Target, the gammaproteobacterial sulfurtransferase complex subunit TusB: MSTTLHILFSAELPPALARLWSPGDSLLLAGAAVTLALRARPDGGQPATALPAPVFALAADVQARGLGERWPAGTPLLEAEDWVRLVTRHDKSLSWS

Starting antibody Fv: VH: QVQLQESGPGLVKPSETLSLTCTVSGFLSSGYKYHWVRQAPGKGLEWLGVITAGGSTNYNTPFTSRLTISVDTSKNQFSLKLSSVTAADTAVYYCARGLNLEFSHWGQGTLVTVSS VL: EIVLTQSPDFQSVTPKEKVTITCRASQSVRTHLHWYQQKPDQSPKLLIKHEFLQASGIPSRFSGSGSGTDFTLTINSLEAEDAATYYCQQSYEFPLTFGQGTKLEIK

Modelled complex:
């Protein structure tokens, strides 16, 4: 089964991402997309549980927005070198803006 | 590369307070979490608690009445105080840090012996 | 509190063989499972974070895998310097907890 790293750069979750999601896929939140991890879900779930899992966020983008101290534990932060290792663990990547 | 170094007395009497300081090379980053972990001789690892650079803490349940973790960002240090110690508190004490409550950087550890 | 149970407690292995260590969580920790190596008289060293991501400087022979409650650390070609005690750790909920450890020795 081919696996995809989905890299999301915008603060809107595309409906197409859910349609393309397969077992073994991962989501990386970059840029403004990091704010999605803080958004409350309509069903009352935890913010991170509203997103496909596993989900990660770039630490630099979180810090640039002043979110480091209030960052929820459920969405792991990655440094730049971690992003490289995450990419190599998937067969391909797909960027969403 | 970041280094963490524990310091404090290696011998503490029963019923007294164990006090340790961790000095972090560079500065305390707001993205990282700072932890104390201990290991009794010949035993496994036990997490004690965590502090952020902003001072928010969480303590392991058995220690909530005896443990205080504090931070001094001007000195790049965080500290442990464990009151009312007994022989069961004899262990190697590690300070550590990580981004996501894992421990990517560790101090070398310091043995604290609780004995009369 | 989430209990992590490692298996086996002890394993004596031949160099160049594949080694598998397991960690079972008492409830789902999703991907919040990490692995450490500790050699005698040394601090633990992070090997694998977030189920499968190798930490910086870790040889490629170390890999992690798993699902929710069942996790595996694999050493694909054991080397002599891999003799150590290995711990899993969860960061899904407080308190943070460790497995009891798995000691590997070289035959």
């Amino acid at each position: 089964m081919s696996t995809t790293l989905h890299i999301l750069f915008s603060a809107e979750l595309p409906p197409a991402l859910a349609r393309l999601w397969s077992p073994g896929d991962s989501l990386l939140l970059a840029g403004a997309a990091v704010t999605l991890a803080l958004r409350a879900r309509p069903d009352g779930g935890q913010p991170a549980t509203a997103l496909p899992a596993p989900v990660f966020a770039l630490a630099a983008d979180v810090q640039a927005r002043g979110l480091g101290e209030r960052w929820p534990a459920g969405t792991p932060l990655l440094e730049a070198e971690d992003w490289v290792r995450l990419v190599t663990r998937h067969d391909k990547s797909l960027s969403w803006s | 590369q970041v280094q963490l170094q524990e310091s404090g007395p290696g011998l503490v009497k029963p019923s007294e307070t164990l006090s340790l300081t961790c000095t972090v090379s560079g500065f305390l980053s707001s993205g990282y979490k700072y932890h104390w972990v201990r290991q009794a001789p010949g035993k496994g690892l036990e997490w004690l608690g965590v502090i952020t650079a902003g001072g928010s803490t969480n303590y392991n349940t058995p220690f909530t009445s005896r443990l205080t973790i504090s931070v001094d960002t001007s000195k790049n240090q965080f500290s442990l105080k464990l009151s009312s110690v007994t022989a069961a508190d004899t262990a190697v004490y590690y300070c550590a840090r990580g981004l996501n409550l894992e421990f990517s950087h560790w101090g070398q550890g310091t043995l604290v012996t609780v004995s009369s | 509190e989430i209990v992590l149970t490692q298996s086996p407690d002890f394993q004596s292995v031949t160099p160049k063989e594949k080694v598998t260590i397991t960690c079972r969580a008492s409830q789902s920790v999703r991907t919040h499972l990490h692995w450490y190596q500790q050699k005698p008289d040394q601090s633990p060293k992070l090997l694998i974070k977030h189920e499968f991501l190798q930490a910086s400087g870790i040889p490629s022979r170390f890999s992690g895998s798993g699902s929710g409650t069942d996790f595996t650390l694999t050493i694909n070609s054991l080397e002599a310097e891999d003799a150590a005690t290995y711990y899993c750790q969860q960061s899904y909920e407080f308190p943070l907890t460790f497995g009891q450890g798995t000691k590997l020795e070289i035959k």

The site on TusB centered on a loop running from Ala73 to Glu79. Pro76 and Leu77 of this loop, with Phe56 on a strand and Leu86 on a helix, offered nonpolar surface, while Glu69, Glu79, Asp82, Arg85 and Arg89 supplied charge. CDR-H3 of the starting Fv lay against the loop, CDR-L2 covered Phe56 and the helix, and CDR-H2 reached Glu69. Antibody residues are marked VH or VL here and numbered sequentially along each chain; unmarked residues belong to TusB. Every structure and outcome below was computed, and none was measured.

The first round made the swap VH Gly31→Ile in CDR-H1, where the glycine had only grazed Gln63. Predicted binding was stronger, and the variant became the running best. The isoleucine rested against Gln63, on one of the target's helices. Glycine has no side chain to bury, so the gain probably came from filling empty space with nonpolar surface.

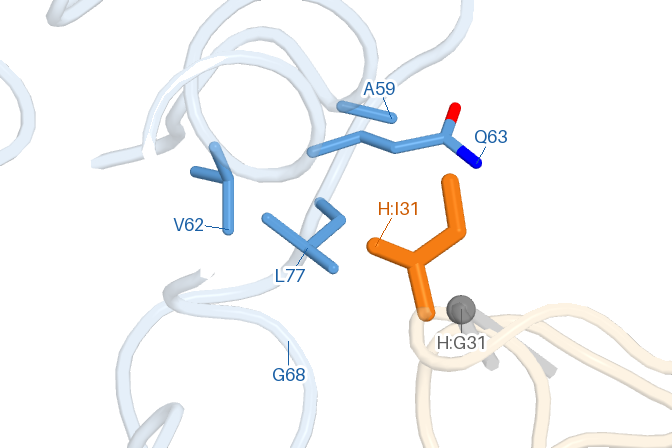
VH Gly31→Ile, with the old residue in gray, the new side chain in orange, and target residues Ala59, Val62, Gln63, Gly68 and Leu77 in blue. Each close-up shows one of several predicted models, with close polar atoms joined by dashes; the discussion ignores those that don't recur across predictions.

Round two exchanged that isoleucine, lying against Gln63, for its isomer: VH Ile31→Leu. The variant scored about level with the running best, and isoleucine stayed. Leucine touched Ala59 as well as Gln63, but VH Ser29 lost a hydrogen bond to Gln63 and VH Leu99 lost its own contact with Ala59. The gain and the losses may have cancelled.

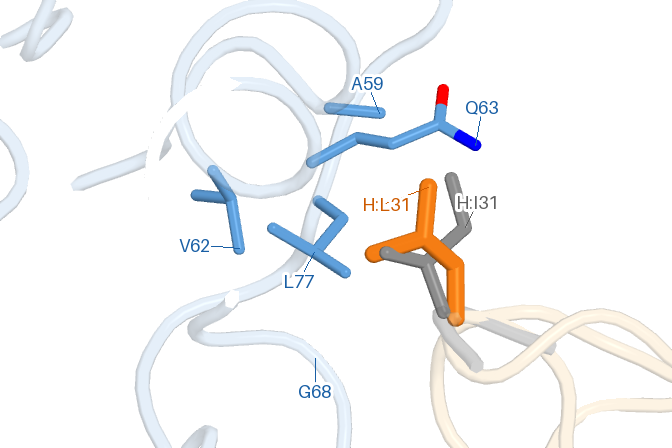
VH Ile31→Leu beside Ala59, Val62, Gln63 and Leu77.

In round three, VH Thr52→Ser removed a methyl group from a CDR-H2 residue that hydrogen-bonded to Glu69. Predicted binding was essentially unchanged, and the swap was not kept. Serine made the same bond, which suggested that the methyl contributed little.

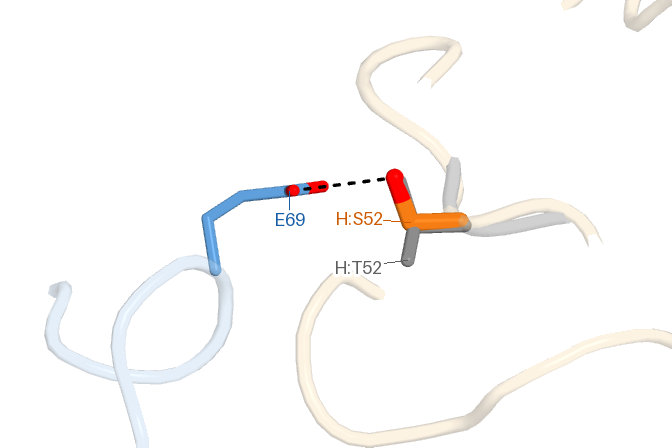
VH Thr52→Ser next to Glu69.

Round four, VH Thr52→His, put an imidazole ring in place of the hydroxyl that engaged Glu69. This too scored close to the running best, which retained threonine. The histidine only brushed Glu69, without a hydrogen bond. That bond therefore seemed dispensable, perhaps because water can satisfy a carboxylate on a loop about as well.

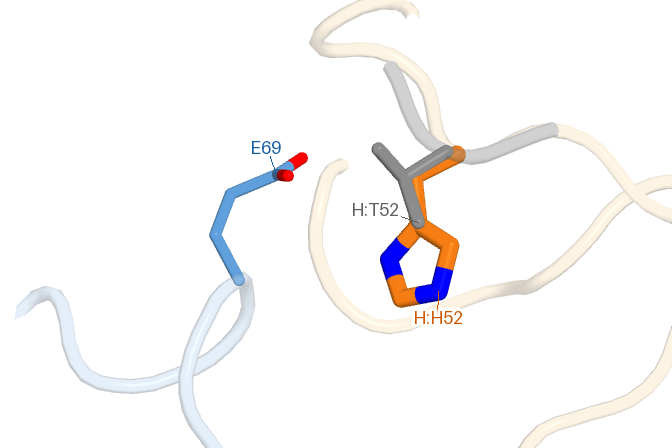
VH Thr52→His next to Glu69.

Round five moved to CDR-L2 with VH unchanged, making VL Ser56→Ala at a residue in light contact with Glu81 and Arg85. The swap was predicted neither to improve nor to impair binding, and it was set aside. Alanine kept only a faint contact with Arg85. The hydroxyl apparently did little at this margin of the site.

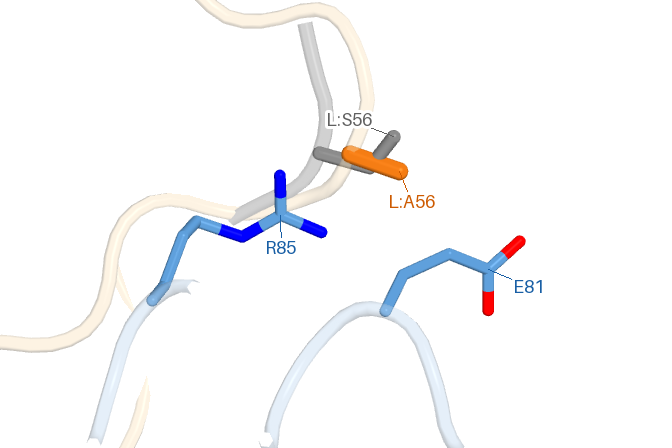
VL Ser56→Ala near Glu81 and Arg85.

In round six, VL Phe52→Tyr added a hydroxyl to a CDR-L2 ring that lay against Phe56, Leu86 and Arg89; the residue also made a backbone hydrogen bond to Arg89. The two designs scored about alike, and phenylalanine remained. Tyrosine held on to Leu86 and Arg89 but gave up the Phe56 contact and the hydrogen bond. An aromatic ring against the helix may have been enough, although the contacts did not show why the losses cost so little.

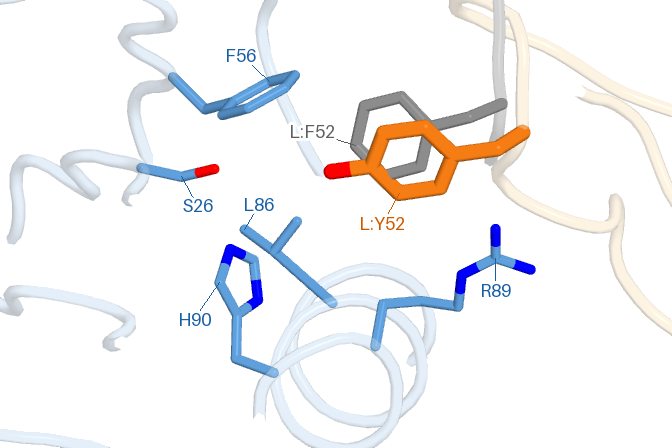
VL Phe52→Tyr among Ser26, Phe56, Leu86, Arg89 and His90.

Round seven brought a positive charge into CDR-H1 through VH Ser30→Arg, where the serine had skimmed Gly68 and Glu69. Predicted binding hardly moved, and the running best stood. The arginine did form a salt bridge with Glu69. The cost of stripping water from both charges and ordering a long side chain may have consumed what the pairing offered.

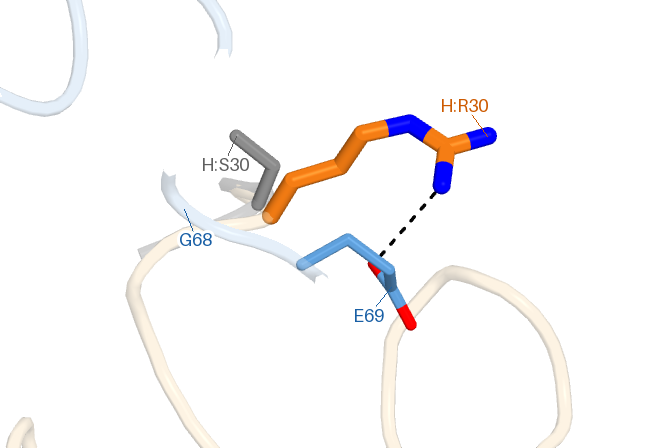
VH Ser30→Arg with Gly68 and Glu69.

Round eight, VH Ile31→Val, shortened the side chain that leaned on Gln63. It scored on a par with the running best and was not carried forward. Valine touched both Gln63 and Leu77, and VH Leu99 picked up a contact with Leu78. With valine, leucine and isoleucine all comparable, the position appeared to reward an aliphatic side chain without demanding an exact shape.

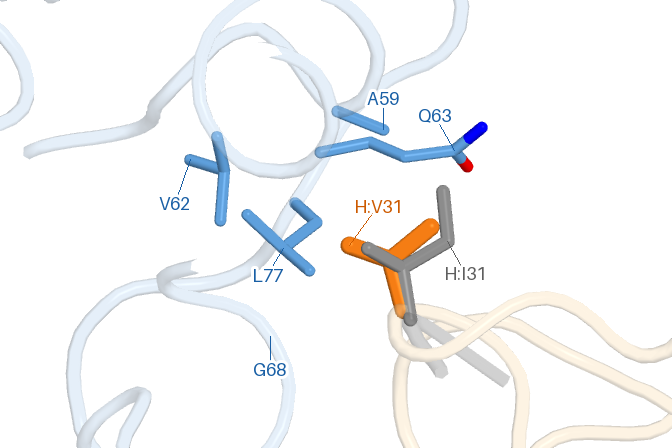
VH Ile31→Val beside Ala59, Val62, Gln63 and Leu77.

Round nine entered CDR-H3 with VH Leu99→Asn, replacing a nonpolar residue set against Ala59, Leu77 and Glu79 with a polar one of similar size. Predicted binding was about the same, and leucine was retained. Asparagine stayed against Leu77 and hydrogen-bonded to its backbone and to Glu79, but no longer reached Ala59. Nearby, VH Ser30 settled against Gly68 and VH Asn100 lost its close fit with Leu77. The new polar bonds plausibly made up for the lost packing.

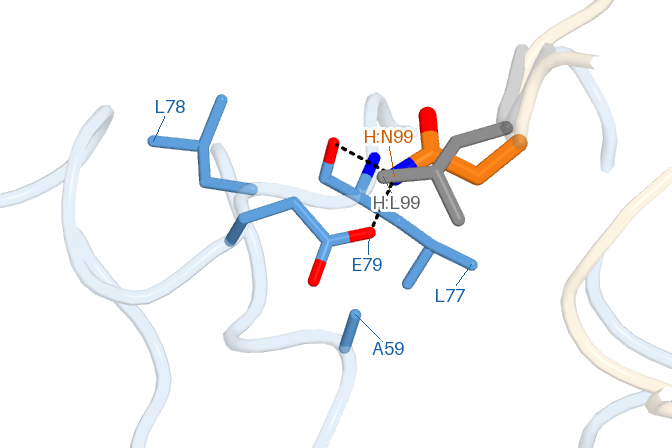
VH Leu99→Asn with Ala59, Leu77, Leu78 and Glu79.

In round ten the swap was VH Lys33→Ile, at a CDR-H1 lysine whose only contact with the target was a glancing one with Gly68. The variant scored far below the running best and was dropped. Isoleucine made no consistent contact with TusB, but so small a change in contacts did not explain so large a fall. The lysine may have supported the shape of the antibody's loops, or its charge may have complemented the nearby Glu69 from a distance.

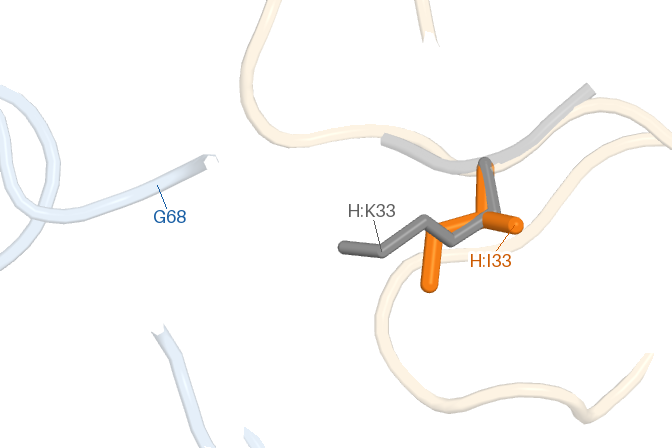
VH Lys33→Ile near Gly68.

Round eleven, VL Ser56→Gln, lengthened the residue at the fringe of Glu81 and Arg85. No appreciable change in binding was predicted, so serine stayed. Despite its reach, glutamine met the same residues just as lightly. Together with the alanine variant, this pointed to a tolerant position.

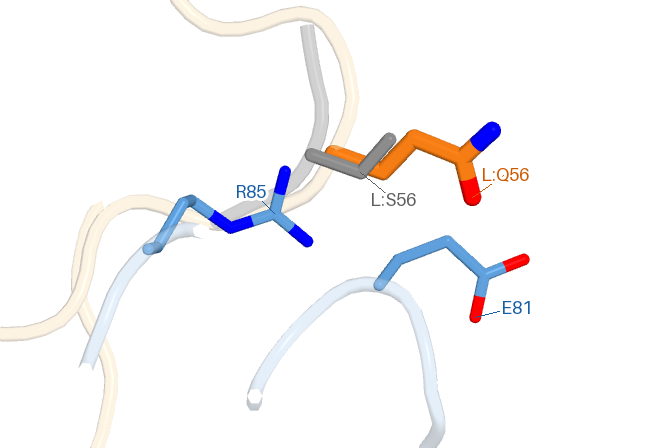
VL Ser56→Gln near Glu81 and Arg85.

Round twelve made VH Asn100→Ile in CDR-H3. The asparagine had sat against Pro76 and Leu77 and hydrogen-bonded to the Leu77 backbone. Predicted binding was much weaker, and the swap was rejected. Isoleucine touched Ala73 in addition to Pro76 and Leu77, but the hydrogen bond was gone. It probably covered a polar backbone group without giving it a partner, a penalty that extra nonpolar contact did not repay.

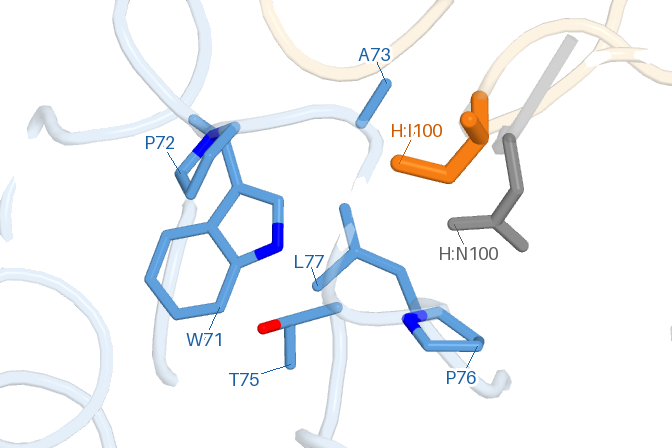
VH Asn100→Ile with Trp71, Pro72, Ala73, Thr75, Pro76 and Leu77.

In round thirteen, VH Asn100→Phe replaced the same partner of Pro76 and the Leu77 backbone with an aromatic ring. The swap was predicted to impair binding severely and was discarded. The complex could not be modelled reliably, so no new contacts could be assigned. A ring that was too bulky for the space, and unable to supply the hydrogen bond, was a plausible cause.

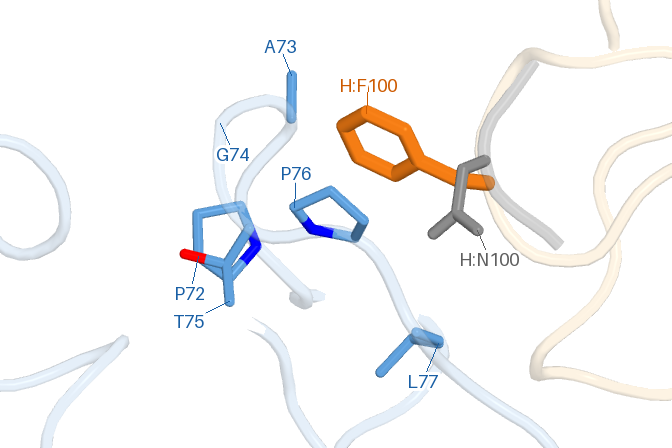
VH Asn100→Phe with the target loop from Pro72 to Leu77.

Round fourteen, VH Gly54→Ser, added a side chain to a CDR-H2 residue that bonded to Glu69 through its backbone. The variant scored roughly even with the running best, and glycine was kept. Serine hydrogen-bonded to Glu69, while VH Thr52 ceased to do so. The glutamate seemed to have traded partners with no net benefit.

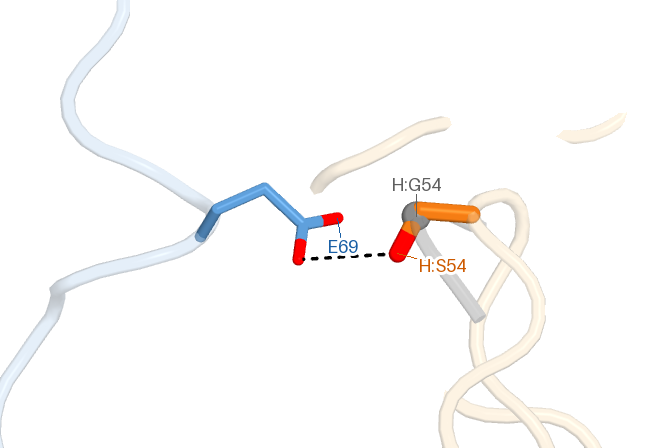
VH Gly54→Ser next to Glu69.

Round fifteen tried VH Asn100→Ser, again at the residue that touched Pro76 and Leu77 and bonded to the latter's backbone. It scored above the running best and took its place, carrying VH Ile31 along. Serine preserved the backbone bond and the contact with Pro76, and both VH Leu99 and VL Leu53 gained contact with Leu78. A smaller side chain may have let the neighboring leucines settle closer while still satisfying the backbone. That reading also fitted isoleucine and phenylalanine, which were bulkier and had no side-chain group able to make the bond.

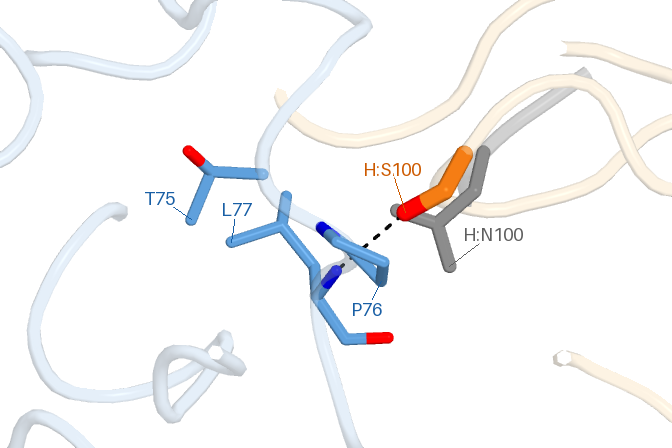
VH Asn100→Ser with Thr75, Pro76 and Leu77.

In round sixteen, VL Thr31→Tyr enlarged a CDR-L1 residue that had only just reached Pro54. The swap was predicted to improve binding and joined the running best. Tyrosine lay against Pro54, Phe56 and Pro76 and hydrogen-bonded to the backbone of Val55, while VL Phe52 also came into contact with Pro54. Proline and phenylalanine rings are good partners for an aromatic face, so tyrosine probably suited this patch by covering it and offering a hydroxyl to the adjacent backbone. The separate shares of ring and hydroxyl were not tested.

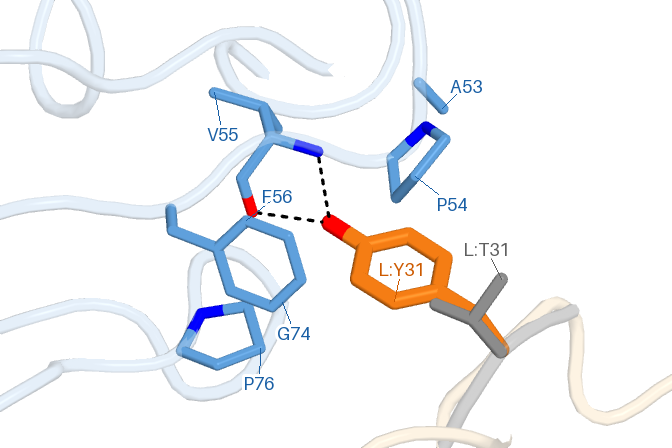
VL Thr31→Tyr among Ala53, Pro54, Val55, Phe56, Gly74 and Pro76.

Round seventeen made VL Gln54→Leu in CDR-L2, where the glutamine had been in marginal contact with Arg85. Predicted binding stayed much as it was, and the swap was not adopted. Leucine engaged Arg85 no more closely, so its nonpolar surface presumably found little to cover. VL Phe52 lost its backbone hydrogen bond to Arg89, a loss that came without evident cost, as in round six.

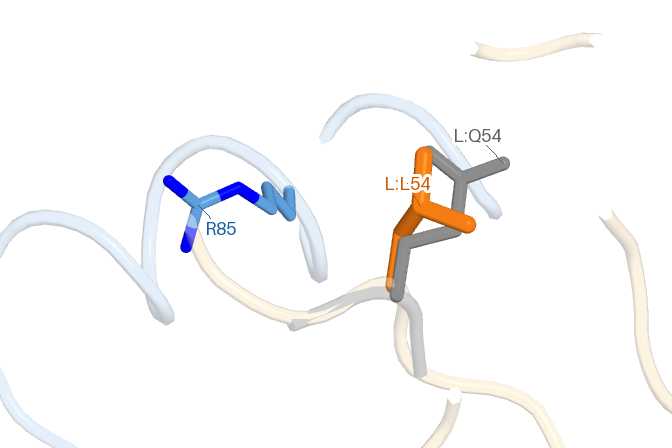
VL Gln54→Leu near Arg85.

The best design of the series was the one from round sixteen, combining VH Gly31→Ile/VH Asn100→Ser/VL Thr31→Tyr. It scored far above the starting Fv, and its interface was predicted with confidence.

Its sequence: VH: QVQLQESGPGLVKPSETLSLTCTVSGFLSSIYKYHWVRQAPGKGLEWLGVITAGGSTNYNTPFTSRLTISVDTSKNQFSLKLSSVTAADTAVYYCARGLSLEFSHWGQGTLVTVSS VL: EIVLTQSPDFQSVTPKEKVTITCRASQSVRYHLHWYQQKPDQSPKLLIKHEFLQASGIPSRFSGSGSGTDFTLTINSLEAEDAATYYCQQSYEFPLTFGQGTKLEIK

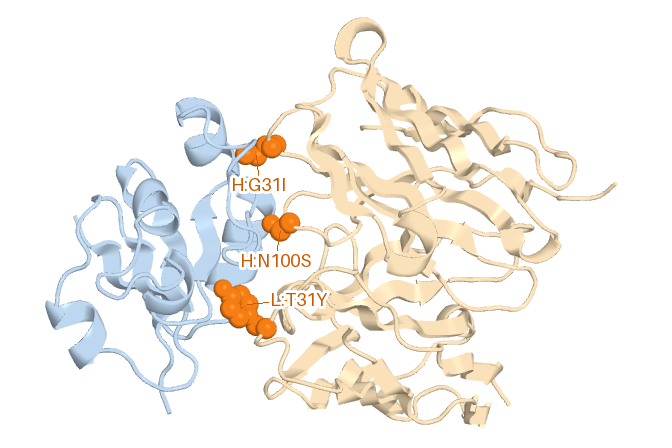
The whole final complex, with TusB in pale blue, the Fv in pale orange, and the side chains from VH Gly31→Ile/VH Asn100→Ser/VL Thr31→Tyr as orange spheres.

Against this face of TusB, the predictions favored a binder that covered the nonpolar surface around Pro76 and Leu77 while giving the nearby backbone hydrogen-bonding partners. At VH 100 that meant a small polar side chain bonded to the Leu77 backbone, with serine the best of those tried. At VH 31 it meant an aliphatic one; isoleucine, which touched Ala59, Val62, Gln63 and Leu77 in the final model, was about matched by leucine and valine. At VL 31 it meant tyrosine, spanning Pro54, Phe56 and Pro76 and reaching the Val55 backbone.

Around these, VH 99 accepted leucine or asparagine against the central loop, and VL 52 accepted phenylalanine or tyrosine against Leu86 and Arg89. The modelled interface also included VL His32 and VL His50 on Pro76, VL Leu53 on Leu78 and the helix, VH Tyr32 bonded to Glu79, and the framework residue VL Lys49 paired with Asp82, though none of these was varied. Reworking the polar contacts to Glu69, or the light contacts with Glu81 and Arg85, brought no predicted gain. The changes to avoid, by these predictions, were a bulky nonpolar residue at VH 100 and isoleucine in place of VH Lys33, a residue that mattered far more than its slight contact with the target suggested.